# Mutations in a nanobody against a Pseudomonas DUF5329 protein

The target was a DUF5329 domain-containing protein from Pseudomonas.

Target sequence: MRMWMMATGICLVAIVSNAQAQTPPQATQEIKGLLDFVEHSECRFVRNGGEFPGPQARAHLEKKLNYLEDKNKVNSAEDFIDLAATQSSMSGRDYEVRCPEGAQPAGAWLKRELQRQRQLH

Starting nanobody, numbered sequentially along the chain: DVQLVESGGGLVQPGGSLRLSCAASGFEFDDFEMGWFRQAPGKEREFIGAIDWDGTSLFYAVSEWGRFTISRDNSKNTLYLQMNSLRPEDTAVYYCAAVGAGWSSRNPENAYWGQGTLVTVSS

Co-folded model of the target and the binder:
Amino acid sequence: MRMWMMATGICLVAIVSNAQAQTPPQATQEIKGLLDFVEHSECRFVRNGGEFPGPQARAHLEKKLNYLEDKNKVNSAEDFIDLAATQSSMSGRDYEVRCPEGAQPAGAWLKRELQRQRQLH
Amino acid sequence: DVQLVESGGGLVQPGGSLRLSCAASGFEFDDFEMGWFRQAPGKEREFIGAIDWDGTSLFYAVSEWGRFTISRDNSKNTLYLQMNSLRPEDTAVYYCAAVGAGWSSRNPENAYWGQGTLVTVSS
């Protein structure tokens, strides 16, 4: 009598999770503060020659943030500003904000706001 | 598996028109800036222009590109280049590109490229 042993090899797929660095909680909180600031700003966010009010500018930046977080590229609020809010990825043109007091680079504008928000804590 | 596939190239007479398409798959199309480039024989790749993820911002590398119009249809995951009044100097391989946040000339790793479509303008 030949016994057929079906060896059901349980292949333990070792889920090699490369330990993905999550965005640190303090960076997440600071980025939310910046997005809130953008959304409620009187300034117009300018990218590639188009002007957008605060709510649309926030939506744009959130899409870039989600992309960057999926790639584990965000370790600080400064990373978010530098990678998402400073220039167009395709054209390399700097983003601007146009405020009642004048136009300025969006990256510098957000870095000043980040410093201001940090001083309130 | 990201893919960008250009189509619509071919032979066209001077003064003619072509519409190039770039079909995208394998990524969230409406999260990416899209652009067109071309490379004529013996020349460096030339940037034509870019369009943001929702089509509200357009940039053309030179103002004389008034013969060319970039558009996108996010419901079809497709980028377009309408080329009118074609001239022999428009003969090139045309490439589409998609970039995520953080791309730069010094860090091209976030860019995806098509294989190109040949446009030949000749009588």

Every structure and binding effect described here was computed rather than measured.

## Ala98Met and Ala101Tyr

This CDR3 pair gave a lower predicted affinity than the starting design and was dropped. The binder's Ala98 had only grazed target Met90, while Ala101 lay against Lys64, Tyr67 and Leu68 on a target helix. The mutant could not be placed reliably on the target, so its contacts were unknown. Either larger side chain may have crowded its surroundings.

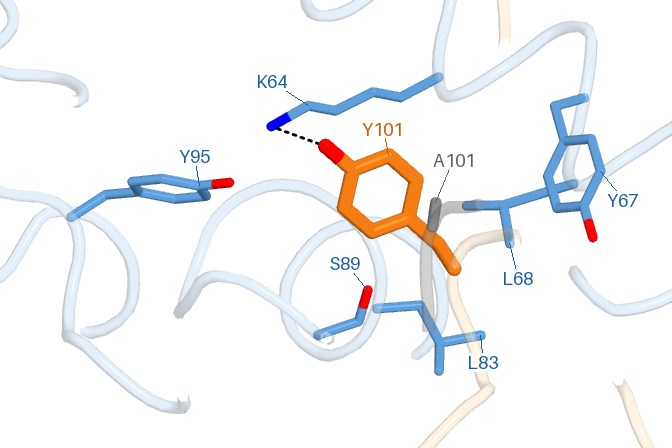
Ala101Tyr, with the old side chain in gray, the new one in orange, and target residues, including Lys64, Tyr67 and Leu68, in blue. The close-ups each come from a single predicted structure, whose polar contacts are dashed; the discussion ignores those that don't recur across predictions.

## Ser57Tyr and Tyr112Glu

Ser57Tyr with Tyr112Glu was computed to be unfavorable, and the starting design stayed. In CDR2, Ser57 had hydrogen-bonded to the backbone of target Arg47, whereas Tyr112 in CDR3 had no lasting target contact. No dependable complex emerged. Tyrosine may have been too long to replace the serine's bond, or the new glutamate may have disturbed CDR3.

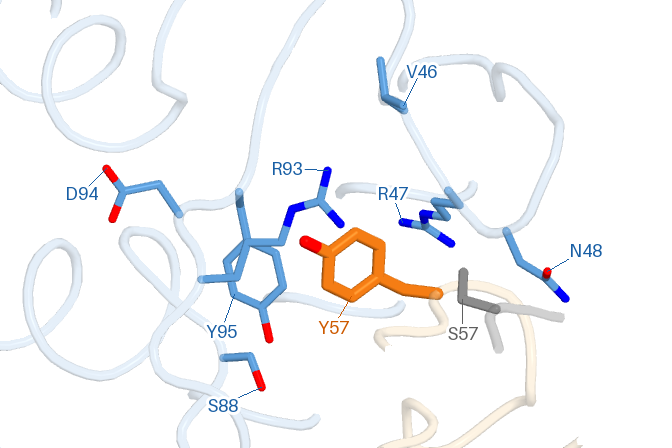
Ser57Tyr near target Arg47, Asn48 and Arg93.

## Leu58Thr and Trp103Tyr

Predicted affinity was higher with Leu58Thr and Trp103Tyr, and both were carried forward. In CDR3, Tyr103 rested against target Ser89 as the tryptophan had. In CDR2, Thr58 remained as marginal to target Asn48 as the leucine. These contacts did not explain the gain, though the smaller aromatic ring may have fitted more easily beside the target loop.

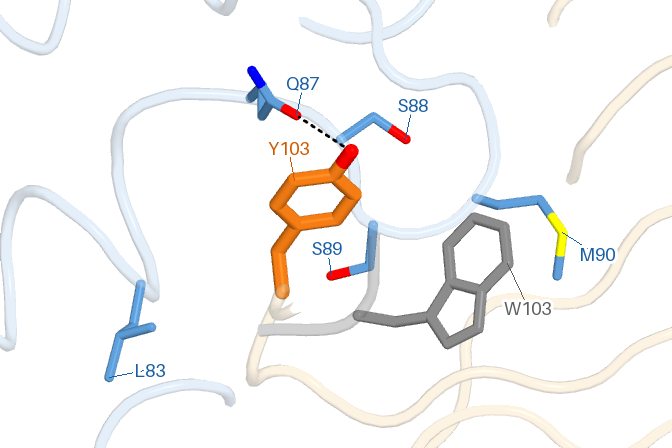
Trp103Tyr beside target Ser88, Ser89 and Met90.

## Glu33Ser and Gly35Gln

This CDR1 mutant had a much lower predicted affinity than the best design so far and was discarded. The binder's Glu33 had hydrogen-bonded to target Ser88 and to the backbone of Ser89 and Met90, while Gly35 only brushed Met90. The mutant's binding geometry was uncertain. Serine probably lacked the reach to replace the carboxylate, and glutamine added bulk where there had been no side chain.

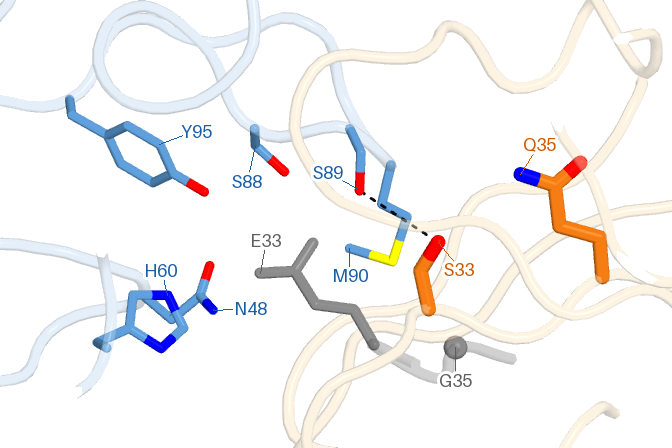
Glu33Ser and Gly35Gln with target Ser88, Ser89 and Met90.

## Glu33Ser and Val99Leu

Pairing Glu33Ser with Val99Leu lowered predicted affinity, so neither was kept. The mutant lacked the loop-binding glutamate and also enlarged CDR3's Val99, which had nestled against target Ser89 and Met90. Its new contacts could not be established. The loss was smaller than with Gly35Gln, suggesting that the accompanying mutation mattered too.

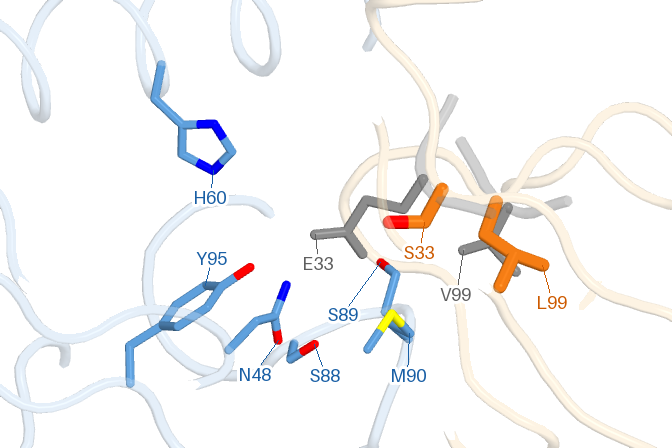
Glu33Ser and Val99Leu near target Asn48, Ser89 and Met90.

## Phe32Met and Ser57His

Together, Phe32Met and Ser57His were computed to be favorable, and this mutant became the best design so far. Met32 in CDR1 preserved the phenylalanine's contact with target Tyr67. His57 kept the serine's bond to the target's Arg47 backbone and its contact with Phe52, and it also reached Asn48, both touching it and bonding to its backbone.

Elsewhere, binder Ala101 gained contact with target Leu68 and binder Tyr103 with Tyr67, while Glu33 lost its bond to the target's Ser89 backbone. The added contacts may have outweighed that loss, but neither mutation could be credited alone.

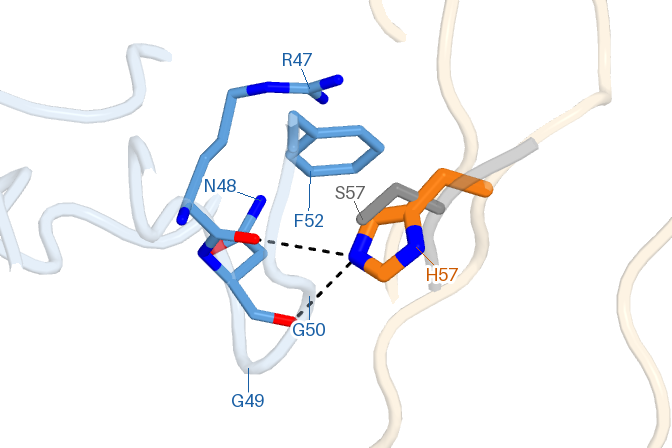
Ser57His beside target Arg47, Asn48 and Phe52.

## Gly100Leu and Tyr103Leu

Predicted affinity was far lower with these two CDR3 leucines, which were left behind. Both Gly100 and Tyr103 had bonded through their backbones to target Ser89, and the tyrosine also leaned on target Tyr67 and Lys73. Modelling gave no trustworthy arrangement for the mutant. Replacing glycine may have restricted the loop's shape, and leucine would have been a poor substitute for a flat aromatic ring.

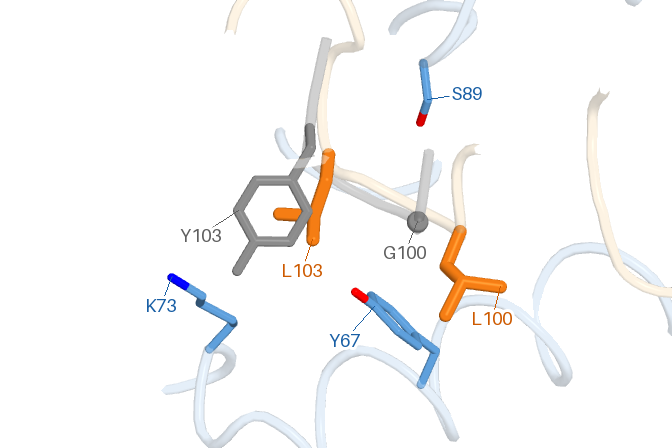
Gly100Leu and Tyr103Leu with target Tyr67, Lys73 and Ser89.

## Met32Phe and Ala101Leu

Restoring Phe32 while adding Ala101Leu left predicted affinity essentially unchanged, and the best design so far stood. Either residue at binder position 32 touched target Tyr67. Leu101 retained target Lys64 and Tyr67 but exchanged Leu68 for Lys63, and binder Trp53 lost contact with Lys64. Packing along the helix seemed to have been redistributed with no net benefit.

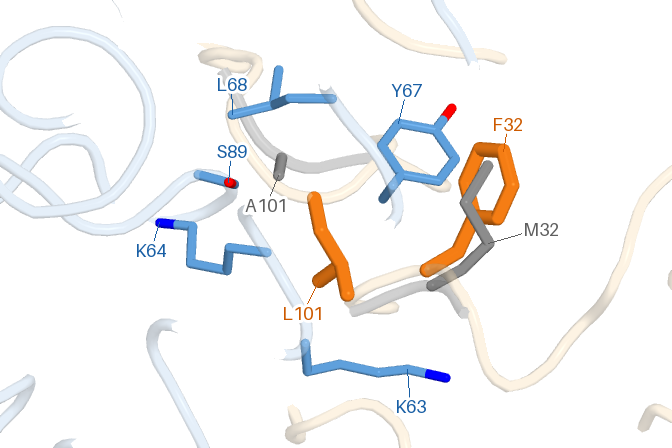
Ala101Leu and Met32Phe near target Lys63, Lys64, Tyr67 and Leu68.

## His57Ser and Ala101Pro

The combination of His57Ser and Ala101Pro was computed to be neutral and was not adopted. Ser57 kept the bonds to the target's Arg47 and Asn48 backbones but no longer packed against Asn48. Pro101 met the same three helix residues as alanine.

Gains and losses elsewhere may have cancelled. The binder gained bonds from Glu33 to the target's Ser89 backbone and from Asp52 to Asn48, plus a contact from Ser105 to Met90. It lost the bond from Asp30 to target Lys63 and the contacts from Met32 to Tyr67 and Trp53 to Lys64.

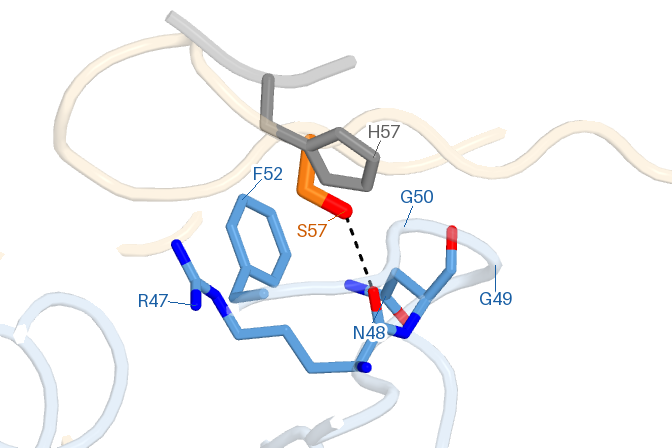
His57Ser with target Arg47, Asn48 and Phe52.

## Asp30Ser and Glu33Ala

These CDR1 mutations were computed to be strongly unfavorable and were rejected. Asp30 had bonded to target Lys63 through its backbone, which serine could in principle also do. Alanine, however, could not reproduce the side-chain bonds from Glu33 to target Ser88 and the Met90 backbone. That made Glu33Ala the likelier cause, though there was no reliable complex to check.

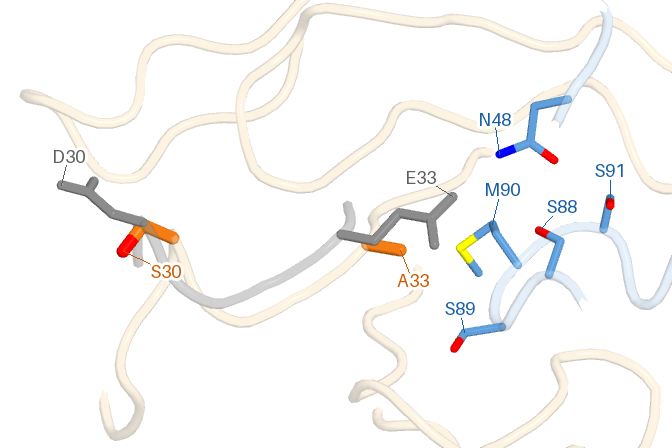
Glu33Ala and Asp30Ser, with target Asn48 and Ser88 through Ser91.

## Glu33Ile and Met34Ile

With isoleucine at both positions, predicted affinity was much lower, and the mutant was set aside. Binder Met34 had made only glancing contact with target Met90. Ile33 might have preserved the glutamate's packing against Met90, but its side chain offered the loop no hydrogen bonds. This remained an inference because the mutant's placement was unresolved.

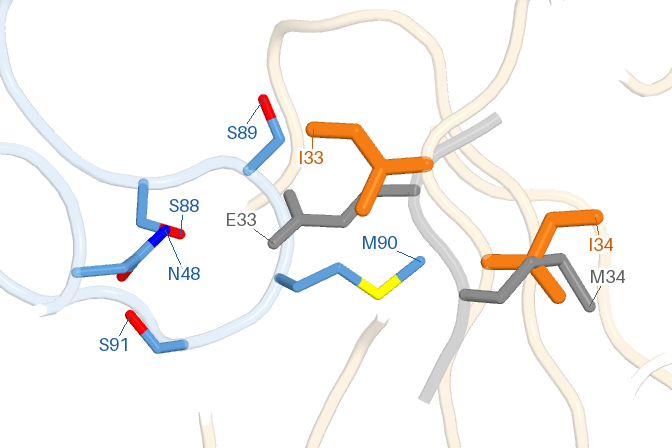
Glu33Ile and Met34Ile near target Ser88, Ser89 and Met90.

## Glu33Asn and Tyr103Leu

Glu33Asn with Tyr103Leu sharply lowered predicted affinity and was not retained. No well-defined complex was obtained. Asparagine is polar but shorter than glutamate and uncharged, so it may have failed to hold target Ser88 and the Met90 backbone. Removing the binder's aromatic ring from target Tyr67 and Lys73 could equally have contributed.

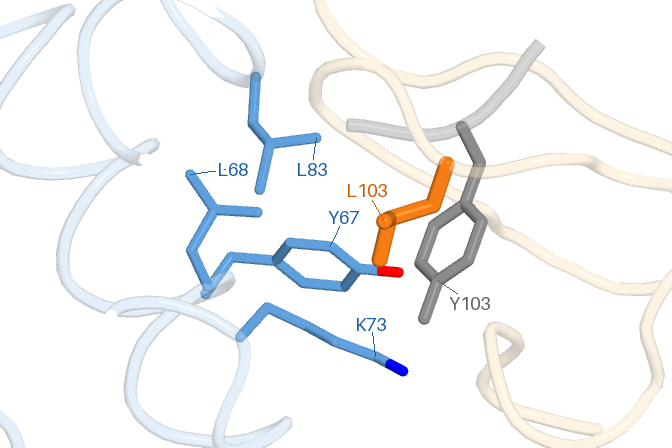
Tyr103Leu among target Tyr67, Leu68, Lys73 and Leu83.

## Met32Gly and Gly35Met

This mutant fell far below the best design so far in predicted affinity and was dropped. Met32Gly removed the side chain that touched target Tyr67, and Gly35Met introduced a long one close to target Met90. The resulting contacts were unclear, but a looser CDR1 or crowding around Met90 was plausible.

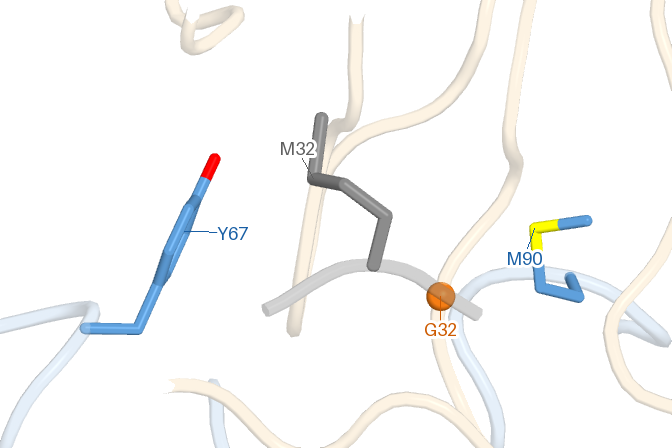
Met32Gly with target Tyr67 and Met90.

## His57Ser and Ala101Leu

Predicted affinity was much higher with His57Ser and Ala101Leu, and both were kept. Ser57 held the target's Arg47 backbone and Phe52 while giving up Asn48. Leu101 covered target Lys63, Lys64 and Tyr67, leaving Leu68. Two salt bridges appeared, from binder Asp30 to Lys63 and from Glu33 to Lys64, and Glu33 regained its bond to the target's Ser89 backbone. Packing was lost between binder Met32 and Tyr67, Glu33 and Met90, and Trp53 and His60.

Better charge pairing with the helix may have driven the gain. Each mutation had already appeared in a neutral pair, so the benefit seemed to depend on the combination. Against the earlier Leu58Thr and Trp103Tyr design, the net changes were only Phe32Met and Ala101Leu.

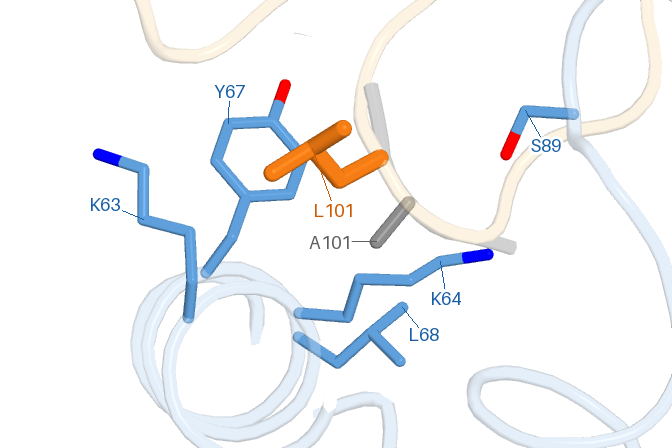
Ala101Leu beside target Lys63, Lys64, Tyr67 and Leu68.

## Glu33Tyr and Asp54Gln

Glu33Tyr plus Asp54Gln was computed to be highly unfavorable, and the best design so far remained. Glu33 had linked target Lys64 with the loop from Ser88 to Met90, whereas Asp54 in CDR2 scarcely reached target Arg47. The mutant had no convincing bound model. A bulky, neutral tyrosine probably could not serve both helix and loop, though losing a charge near Arg47 may also have mattered.

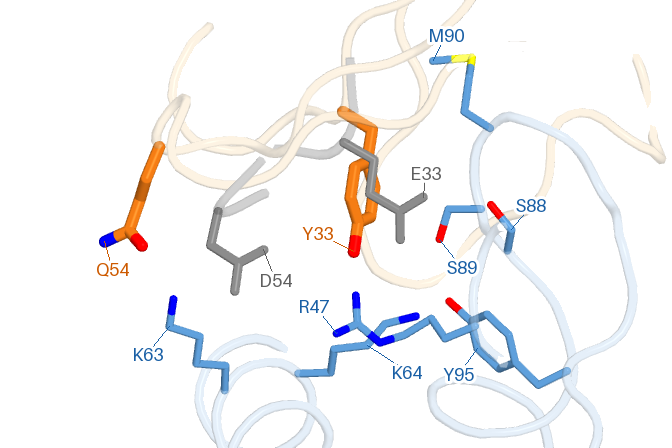
Glu33Tyr and Asp54Gln with target Arg47, Lys64 and Ser88 through Met90.

## The best design and what the target favors

The best design overall carried Phe32Met, Leu58Thr, Ala101Leu and Trp103Tyr, with position 57 back at serine. Its predicted affinity was much higher than that of the starting design, and its interface was modelled with confidence.

Final sequence: DVQLVESGGGLVQPGGSLRLSCAASGFEFDDMEMGWFRQAPGKEREFIGAIDWDGTSTFYAVSEWGRFTISRDNSKNTLYLQMNSLRPEDTAVYYCAAVGLGYSSRNPENAYWGQGTLVTVSS

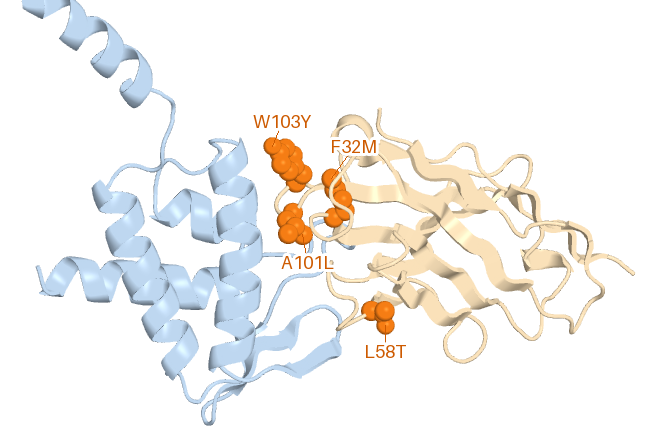
The final complex, with the target in pale blue, the binder in pale orange and the side chains that differ from the start as orange spheres.

The predictions favored a binder that enclosed the target loop from Ser88 to Ser91. Binder Glu33 supplied hydrogen bonds there, helped by the backbones of Gly102, Tyr103 and Ser105. The binder's nonpolar Phe37, Phe47, Ala50, Phe59 and Val99 surrounded target Met90 and Ser91.

Along the target helix, they favored acidic binder residues at 30, 31 and 33 to pair with Lys63 and Lys64, and Trp53 against His60 and Lys63. Leucine at 101 did best alongside Met32 and Ser57, and tyrosine at 103 reached target Tyr67 and Lys73. Around target Arg47, the preferred binder offered a salt bridge from Asp52 and hydrogen bonds from the small, polar Thr56 and Ser57.

The predictions disfavored every mutant that replaced Glu33, enlarged Gly35 or Gly100, put leucine at 103, or put tyrosine at 57 or 101. All of these were tested in pairs, so the case was strongest for keeping Glu33, where five different replacements each accompanied a lower predicted affinity.